# Fitting a nanobody to a histidine-containing phosphotransfer protein

How do you cover a helical surface where greasy side chains sit right beside carboxylates? The former gain from burial, while the latter need water or a polar partner. That is the problem posed by this histidine-containing phosphotransfer protein from Apioideae. All structures and binding effects here are computed rather than measured.

Target: MEAMNQLQQQYVDYLSSLYREGLLEKQFLNIQKLQDENHPQFVREVLTLYFDDSERLLHTLDTALNQTDVDYAQVHHSALDIYESSLSFGTQRVQNVCVTFRSCYYAKDLDGCLRCLQQLKDEYYLVKGKLQTLLTLEQQIVAAGGSMPIVE

Starting nanobody: EVQLVESGGGLVQAGDSLRLSCTASGRTRHLLVKAWFRQAPGKEREFVSVILGDGIMTDYADSVRGRFSISADSAKNTVYLQMNSLKPEDTAVYYCAVSRLLSLYLTIRGVEPDHWGQGTQVTVSS

Predicted starting complex, target first:
């Protein structure tokens, strides 16, 4: 009982820190609210989709920006997809880099685009690691027979 | 840039089945939420069904649960609504809608999806 309460408190404290540090914003709560007894792995499943899609898009951007003739339409579409996905999952720092990146690829500023792509990778992999830790805490709570506390 | 085209509506008798299709075109990759709404004459538009991806999650309004089935084919950018055991109360214009995941919670709560189709009429006579 006390070990379960400590796991749940650890989860609450950790997720609260992600909000406080601006790694996540309120939209992530809306994702969590969709998990219920009929969809008990919802958050894990949609985060897996987010990770797979984001990494494919980052690879596409890297390839496009390293071509001799940069296809800025492809850069635009891939960066917009990352931005909209980050809005859906509430990954606020990734969103912020995408806004800056837009200015660079609209201007066809290759050096700016390459700097923004690196920043985008840095922020994405930071929040991915944090979200993977969150999923591990969730698994530990479920394995101990507990339910997920709601963090508002 | 996003266009939604519904098809499959028509006039049927009570107890019949219909299958609606909705094909999306344009930049649709991150529009993971696909939904059906309907609007009967003189009534507010109401939620019918939603699907995430190719079926990670599905949900239905209570009035259609057990009779309607939603499915999707992401390779064709198409969402389907199989409507069985139709009743006169199902008479409505049926709208396809797509949204980012951001809007899924809000879509179930009746707030506007990101993109709407033009609608297809379904009429069920008694």
């Amino acid at each position: 009982m006390e070990a379960m309460n400590q796991l749940q408190q650890q989860y609450v404290d950790y997720l609260s820190s992600l909000y406080r540090e601006g790694l996540l914003e309120k939209q992530f709560l809306n994702i969590q609210k969709l998990q219920d007894e009929n969809h008990p792995q919802f958050v894990r499943e949609v985060l897996t989709l987010y990770f797979d899609d984001s990494e494919r898009l980052l690879h596409t951007l890297d390839t496009a920006l390293n071509q001799t003739d940069v296809d800025y339409a492809q850069v635009h579409h891939s960066a917009l997809d990352i931005y909209e996905s980050s809005l859906s999952f509430g990954t606020q720092r990734v969103q912020n880099v995408c806004v800056t990146f837009r200015s660079c690829y609209y201007a066809k500023d290759l050096d700016g685009c390459l700097r923004c792509l690196q920043q985008l990778k840095d922020e994405y992999y930071l929040v991915k690691g944090k979200l993977q830790t969150l999923l591990t805490l969730e698994q530990q709570i479920v394995a101990a027979g507990g339910s997920m506390p709601i963090v508002e | 840039e996003v266009q939604l085209v519904e098809s499959g509506g028509g006039l049927v008798q009570a107890g019949d089945s219909l299958r609606l299709s909705c094909t999306a075109s344009g930049r649709t990759r991150h529009l993971l939420v696909k939904a059906w709404f309907r609007q009967a004459p003189g009534k507010e538009r109401e939620f019918v069904s939603v699907i995430l991806g190719d079926g990670i999650m599905t949900d239905y309004a209570d009035s259609v649960r057990g009779r309607f089935s939603i499915s999707a084919d992401s390779a064709k950018n198409t969402v389907y609504l199989q409507m069985n055991s139709l009743k006169p109360e199902d008479t409505a214009v049926y709208y396809c809608a797509v949204s980012r995941l951001l809007s899924l919670y809000l879509t179930i709560r009746g707030v506007e999806p990101d993109h709407w189709g033009q609608g297809t009429q379904v009429t069920v006579s008694s």

Numbering is sequential along each chain, not an antibody scheme. Substitutions are always in the binder, and each mutant is compared with the current lead, initially the starting nanobody.

## L101E+L102N+I108L

As a variant of the current lead, L101E+L102N+I108L is a far weaker predicted binder. In the lead's CDR3, L101 rests on target I31 and F89, L102 on target Q27, L87 and S88, and I108 grazes target L34. The mutant cannot be placed reliably, but making two contacting leucines polar plausibly costs hydrophobic burial.

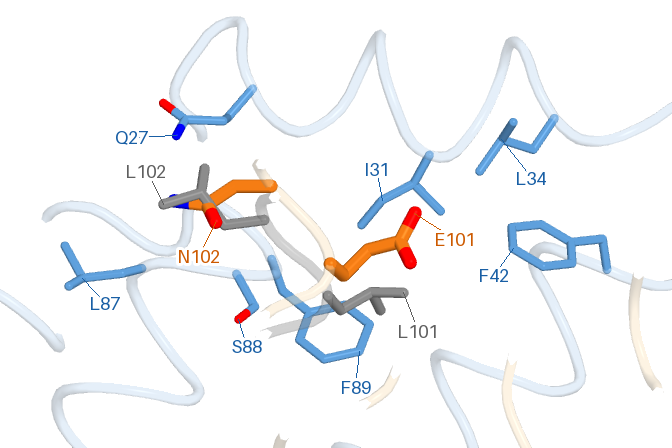
L101E+L102N near target I31, S88 and F89, with old side chains gray, new ones orange and target residues blue. Here and below, any dashes link polar atoms that lie close in one sampled model; some don't hold up in repeat predictions, and the text doesn't count them.

## I56E+R100M+L102E

Carrying I56E+R100M+L102E, the nanobody is expected to bind far more weakly. Originally, CDR2's I56 lies against target E45 and L49, and CDR3's R100 against target E84. No dependable pose emerges, though adding two acids and removing an arginine likely repels this acidic surface.

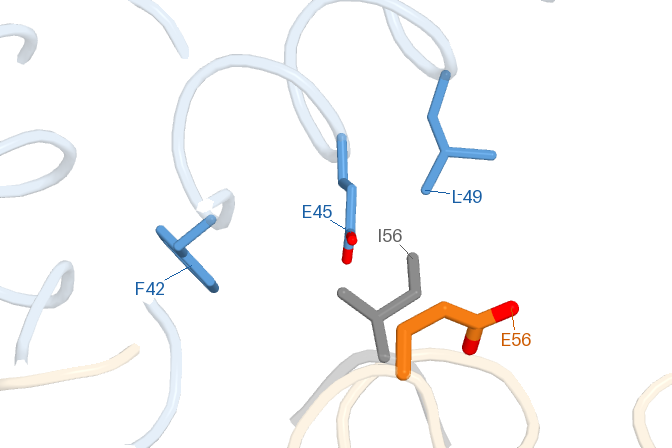
I56E overlaid on the earlier pose, beside target F42, E45 and L49.

## I56R+T58S+L101F

So here's the deal with I56R+T58S+L101F: predicted binding is worse. Binder T58 only brushes target H39, whereas I56 and L101 both supply aliphatic packing. Their larger replacements may fit poorly, but the mutant's placement is too uncertain to tell.

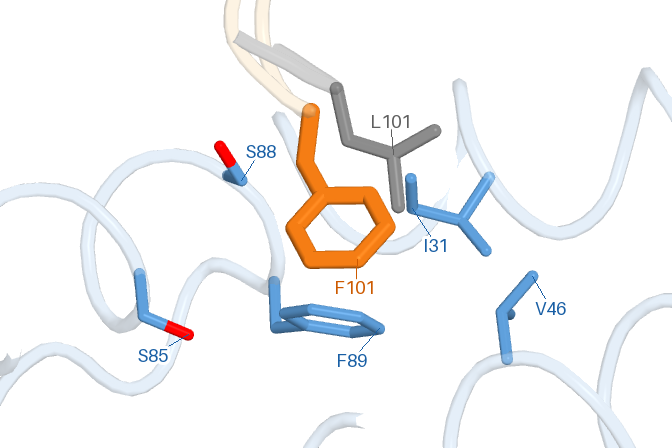
L101F overlaid on the earlier pose, near target I31, V46 and F89.

## R29K+T58P+L104N

R29K+T58P+L104N goes down as affinity-reducing in the prediction. Lysine keeps the CDR1 positive charge that sat near target R56, asparagine replaces a leucine touching target L34, and proline may strain CDR2. Without a trustworthy pose, these remain possible causes.

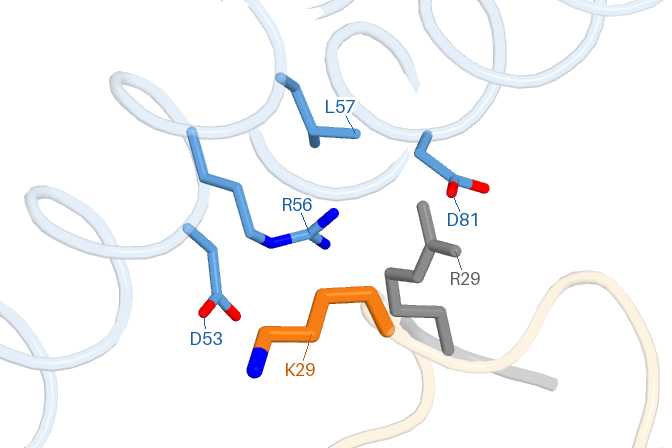
R29K near target D53, R56 and D81.

## R29Q+T58V+I108L

Let's talk about R29Q+T58V+I108L. It leaves predicted binding about the same and is not kept. Binder Q29 sheds the like-charge encounter with target R56, V58's backbone hydrogen-bonds to target H39, and L108 still just grazes target L34. Losing the salt bridge from binder R27 to target E84 may offset any gains.

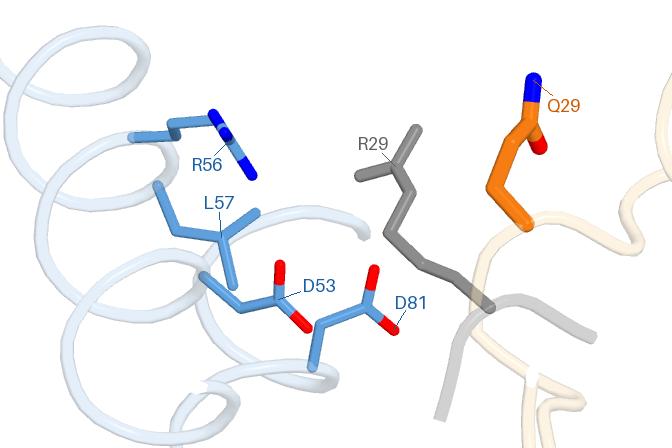
R29Q near target D53, R56 and D81.

## R100L+L101Y+L104Y

Relative to the current lead, R100L+L101Y+L104Y is a weaker binder in the model. It removes the positive charge beside target E84 and puts bulky tyrosines where leucines met target I31, F89 and L34. Either could hurt, and no reliable pose distinguishes them.

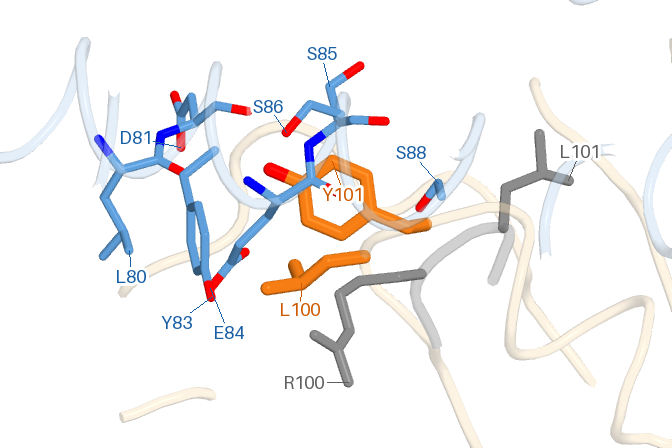
R100L+L101Y overlaid on the earlier pose, near target D81, E84 and S88.

## R29S+H30S+M57R

With R29S+H30S+M57R, the nanobody is predicted to bind more strongly, and this becomes the current lead. In CDR2, R57 keeps methionine's packing against target H39 and F42, adding a salt bridge to target D36 and a hydrogen bond to the target's L34 backbone. Arginine's greasy stem and charged tip appear to suit this mixed patch.

In CDR1, S29 trades proximity to target R56 for a hydrogen bond to target D53. S30 gives up histidine's hydrogen bonds, while neighboring L31 gains contact with target L49 and F89. No single substitution can take the credit.

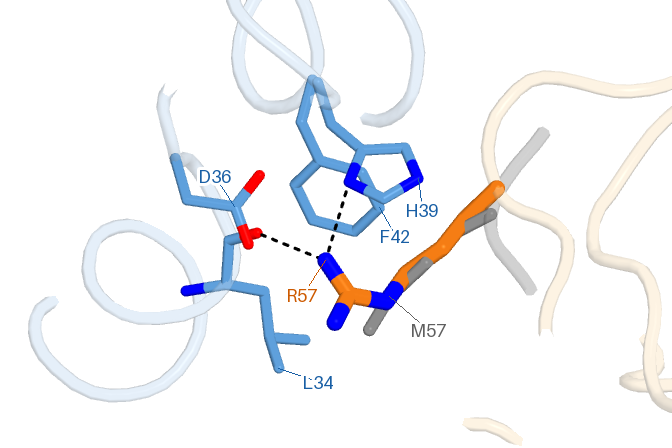
M57R beside target L34, D36, H39 and F42.

## S29Q+L102I+L106S

The story with S29Q+L102I+L106S is far worse predicted binding. Binder Q29 hydrogen-bonds to target R56 instead of D53, I102 still touches target S88, and position 106 remains without a steady partner. The damage may be indirect: binder L31 loses target L49 and F89, and R57 loses its salt bridge.

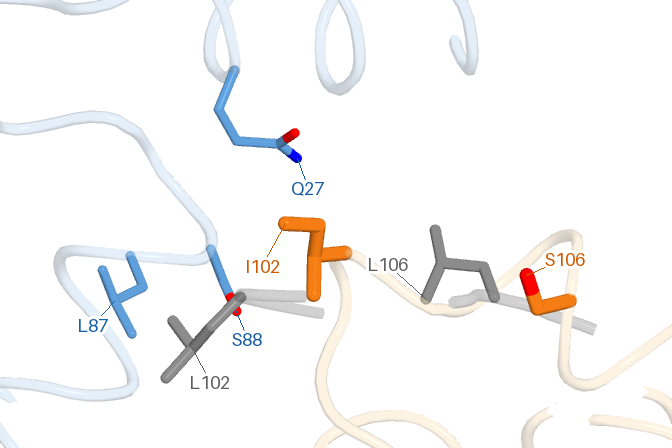
L102I+L106S near target Q27, L87 and S88, with the old binder overlaid on the new pose.

## R27Y+I56A+L102T

For R27Y+I56A+L102T, the computed verdict is strongly affinity-reducing. In CDR1, Y27 hydrogen-bonds to target D81 but forfeits arginine's salt bridges to D81 and E84. Binder A56 loses isoleucine's coverage of target F42 and L49, while T102 keeps contact with target S88. Lost charge pairing and burial are the likely costs.

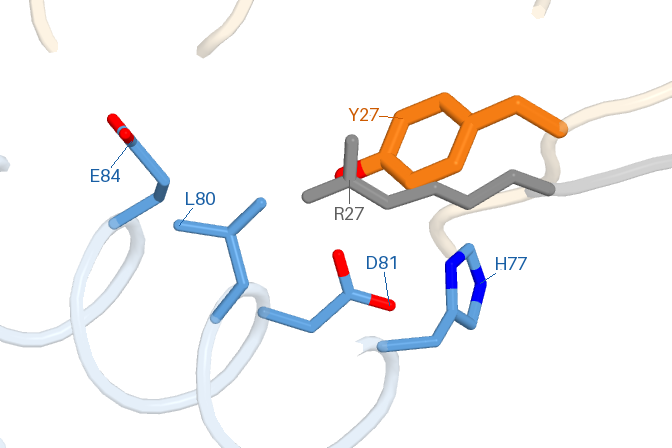
R27Y beside target H77, L80, D81 and E84.

## S29K+R100L+L102I

Consider S29K+R100L+L102I. It hurts modelled binding. Binder K29 loses serine's hydrogen bond to target D53, and L100 removes a charge near target E84. A backbone hydrogen bond from L100 to target S88 and I102's packing against target I31 apparently cannot compensate.

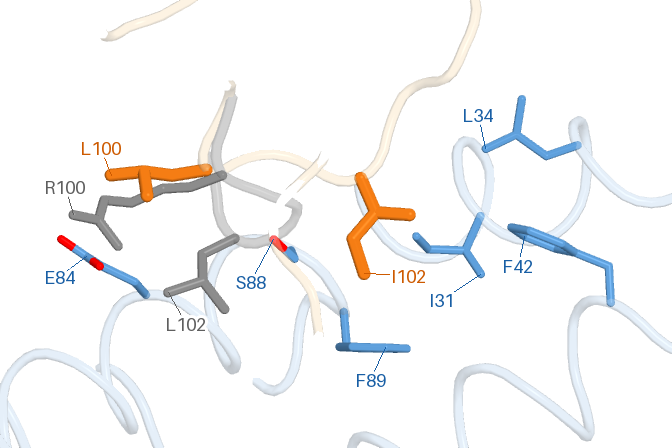
R100L+L102I near target I31, E84 and S88, with the old binder overlaid on the new pose.

## L31I+I56N+S103Q

As a variant of the current lead, L31I+I56N+S103Q is computed to be far weaker. The lead's L31 nestles among target L49, Y50, D53 and F89, its I56 covers target F42, E45 and L49, and its S103 has no stable partner. Altered branching and added polarity may spoil those two patches, although the mutant's pose is unresolved.

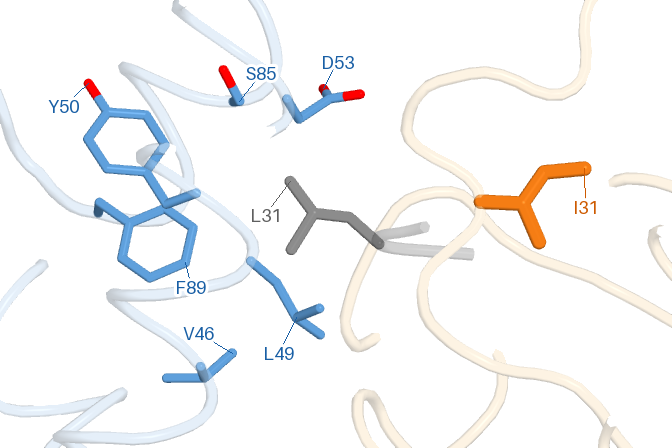
L31I overlaid on the earlier pose, among target L49, Y50 and F89.

## L101D+L104F+Y105L

Carrying L101D+L104F+Y105L, the nanobody is expected to bind more strongly, and it takes over as the current lead. Binder D101 gives up packing against target V46 and F89, and F104 makes no steady contact. However, L105 reaches target F42, L106 meets target L34, and R100 forms salt bridges with target D81 and E84. CDR3 seems to reseat itself, so unchanged neighbors may supply part of the gain.

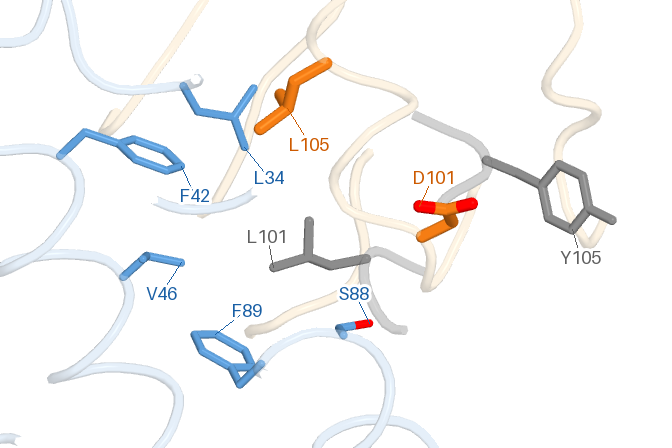
L101D+Y105L near target L34, F42, V46 and F89.

## T28I+R57V+L105R

Here's the deal with T28I+R57V+L105R: modelled binding is far worse. Binder I28 loses a glancing contact with target R56. V57 still touches target H39 and F42 but drops the hydrogen bond to the target's L34 backbone, which R105 picks up. With so much preserved, the contacts don't explain the size of the loss.

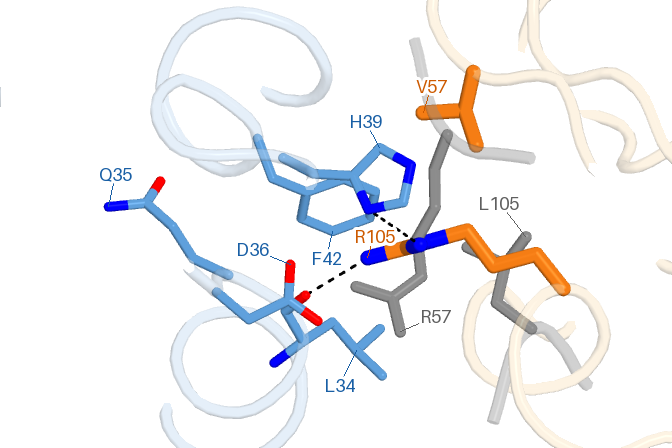
R57V+L105R beside target L34, D36, H39 and F42.

## L102P+S103L+G110E

The prediction marks L102P+S103L+G110E as affinity-enhancing, making it the current lead. Where serine had no steady contact, binder L103 lies against target Q27, N30, I31 and S88. P102 trades target I31 for S88, keeps F89, and may stiffen the loop, while E110 finds no lasting partner.

Elsewhere, binder D101 hydrogen-bonds to target S88 and binder S30 to the target's L49 backbone, though S29 releases target D53. The added leucine packing is an attractive explanation, but it is not tested alone.

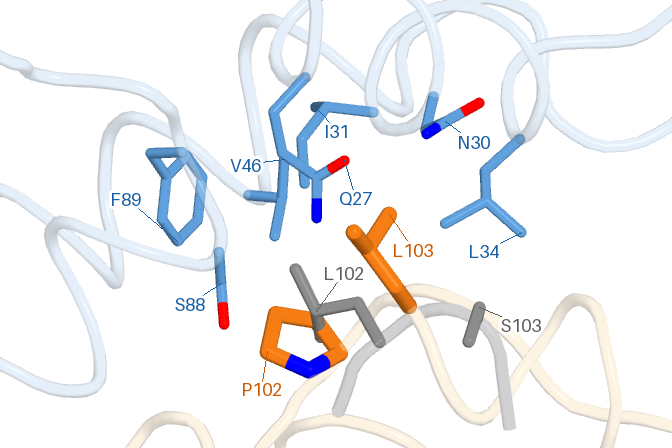
L102P+S103L near target Q27, N30, I31, S88 and F89.

## L31N+G53D+R100Y

Let's look at L31N+G53D+R100Y. It badly hurts predicted binding. Asparagine replaces the leucine against target L49, Y50 and F89, aspartate adds charge near target L49, and tyrosine cannot form salt bridges with target D81 and E84. All are plausible liabilities, with no reliable pose to separate them.

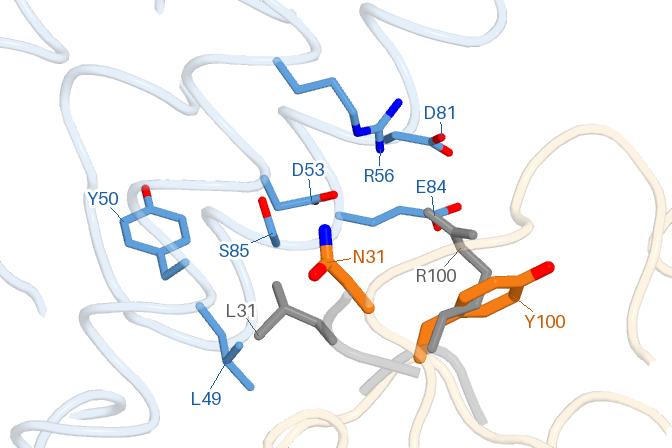
L31N+R100Y overlaid on the earlier pose, near target L49, Y50, D81 and E84.

## R27Y+L31V+D101L

Against the current lead, R27Y+L31V+D101L is a far weaker predicted binder. Binder Y27 and V31 hold no steady contacts, forfeiting salt bridges and hydrophobic packing respectively, and L101 loses the hydrogen bond to target S88. Binder S30 and P102 also lose contacts, suggesting that both loops loosen.

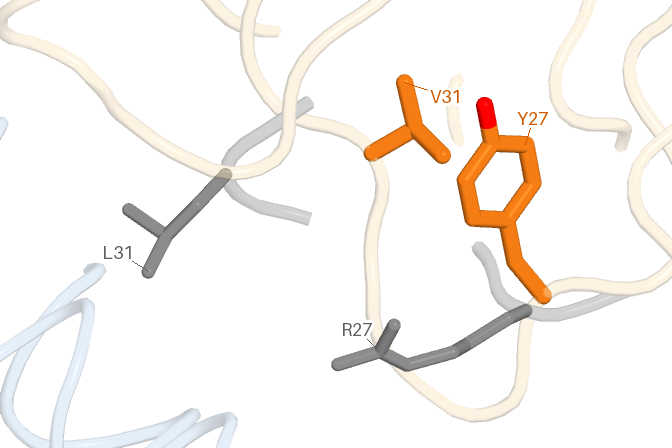
R27Y+L31V with the old binder overlaid on the new pose and no target residue close enough to draw.

## What this target wants

The best design combines R29S+H30S+M57R, L101D+L104F+Y105L and L102P+S103L+G110E. It is predicted to bind far better than the start, with a confidently modelled interface.

Final nanobody: EVQLVESGGGLVQAGDSLRLSCTASGRTSSLLVKAWFRQAPGKEREFVSVILGDGIRTDYADSVRGRFSISADSAKNTVYLQMNSLKPEDTAVYYCAVSRDPLFLLTIREVEPDHWGQGTQVTVSS

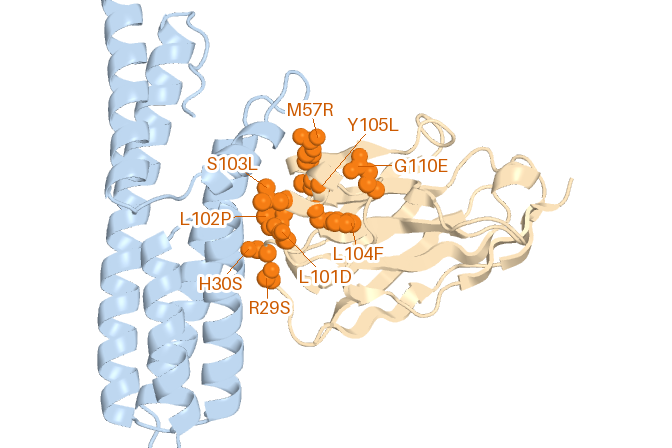
The final complex, with the target pale blue, the binder pale orange and side chains that differ from the start as orange spheres.

The predictions favor arginines at binder positions 27 and 100 to pair with target D81 and E84, and at 57 to lie across target H39 and F42 and reach D36. They favor aliphatic side chains at binder 31, 52 and 56 over target F42, L49, Y50 and F89, with small serines at binder 29 and 30. In CDR3, the favored arrangement has D101 and P102 against target S88, and leucines at 103, 105 and 106 covering target N30, I31, L34 and F42.

Avoid stripping those arginines, or shrinking binder 31 and 56 or making them polar: every mutant that does so is predicted to bind worse. Judge acids in context, since one appears at binder 101 in both a gain and a large loss. Because substitutions always come in groups, these single-position preferences remain inferences.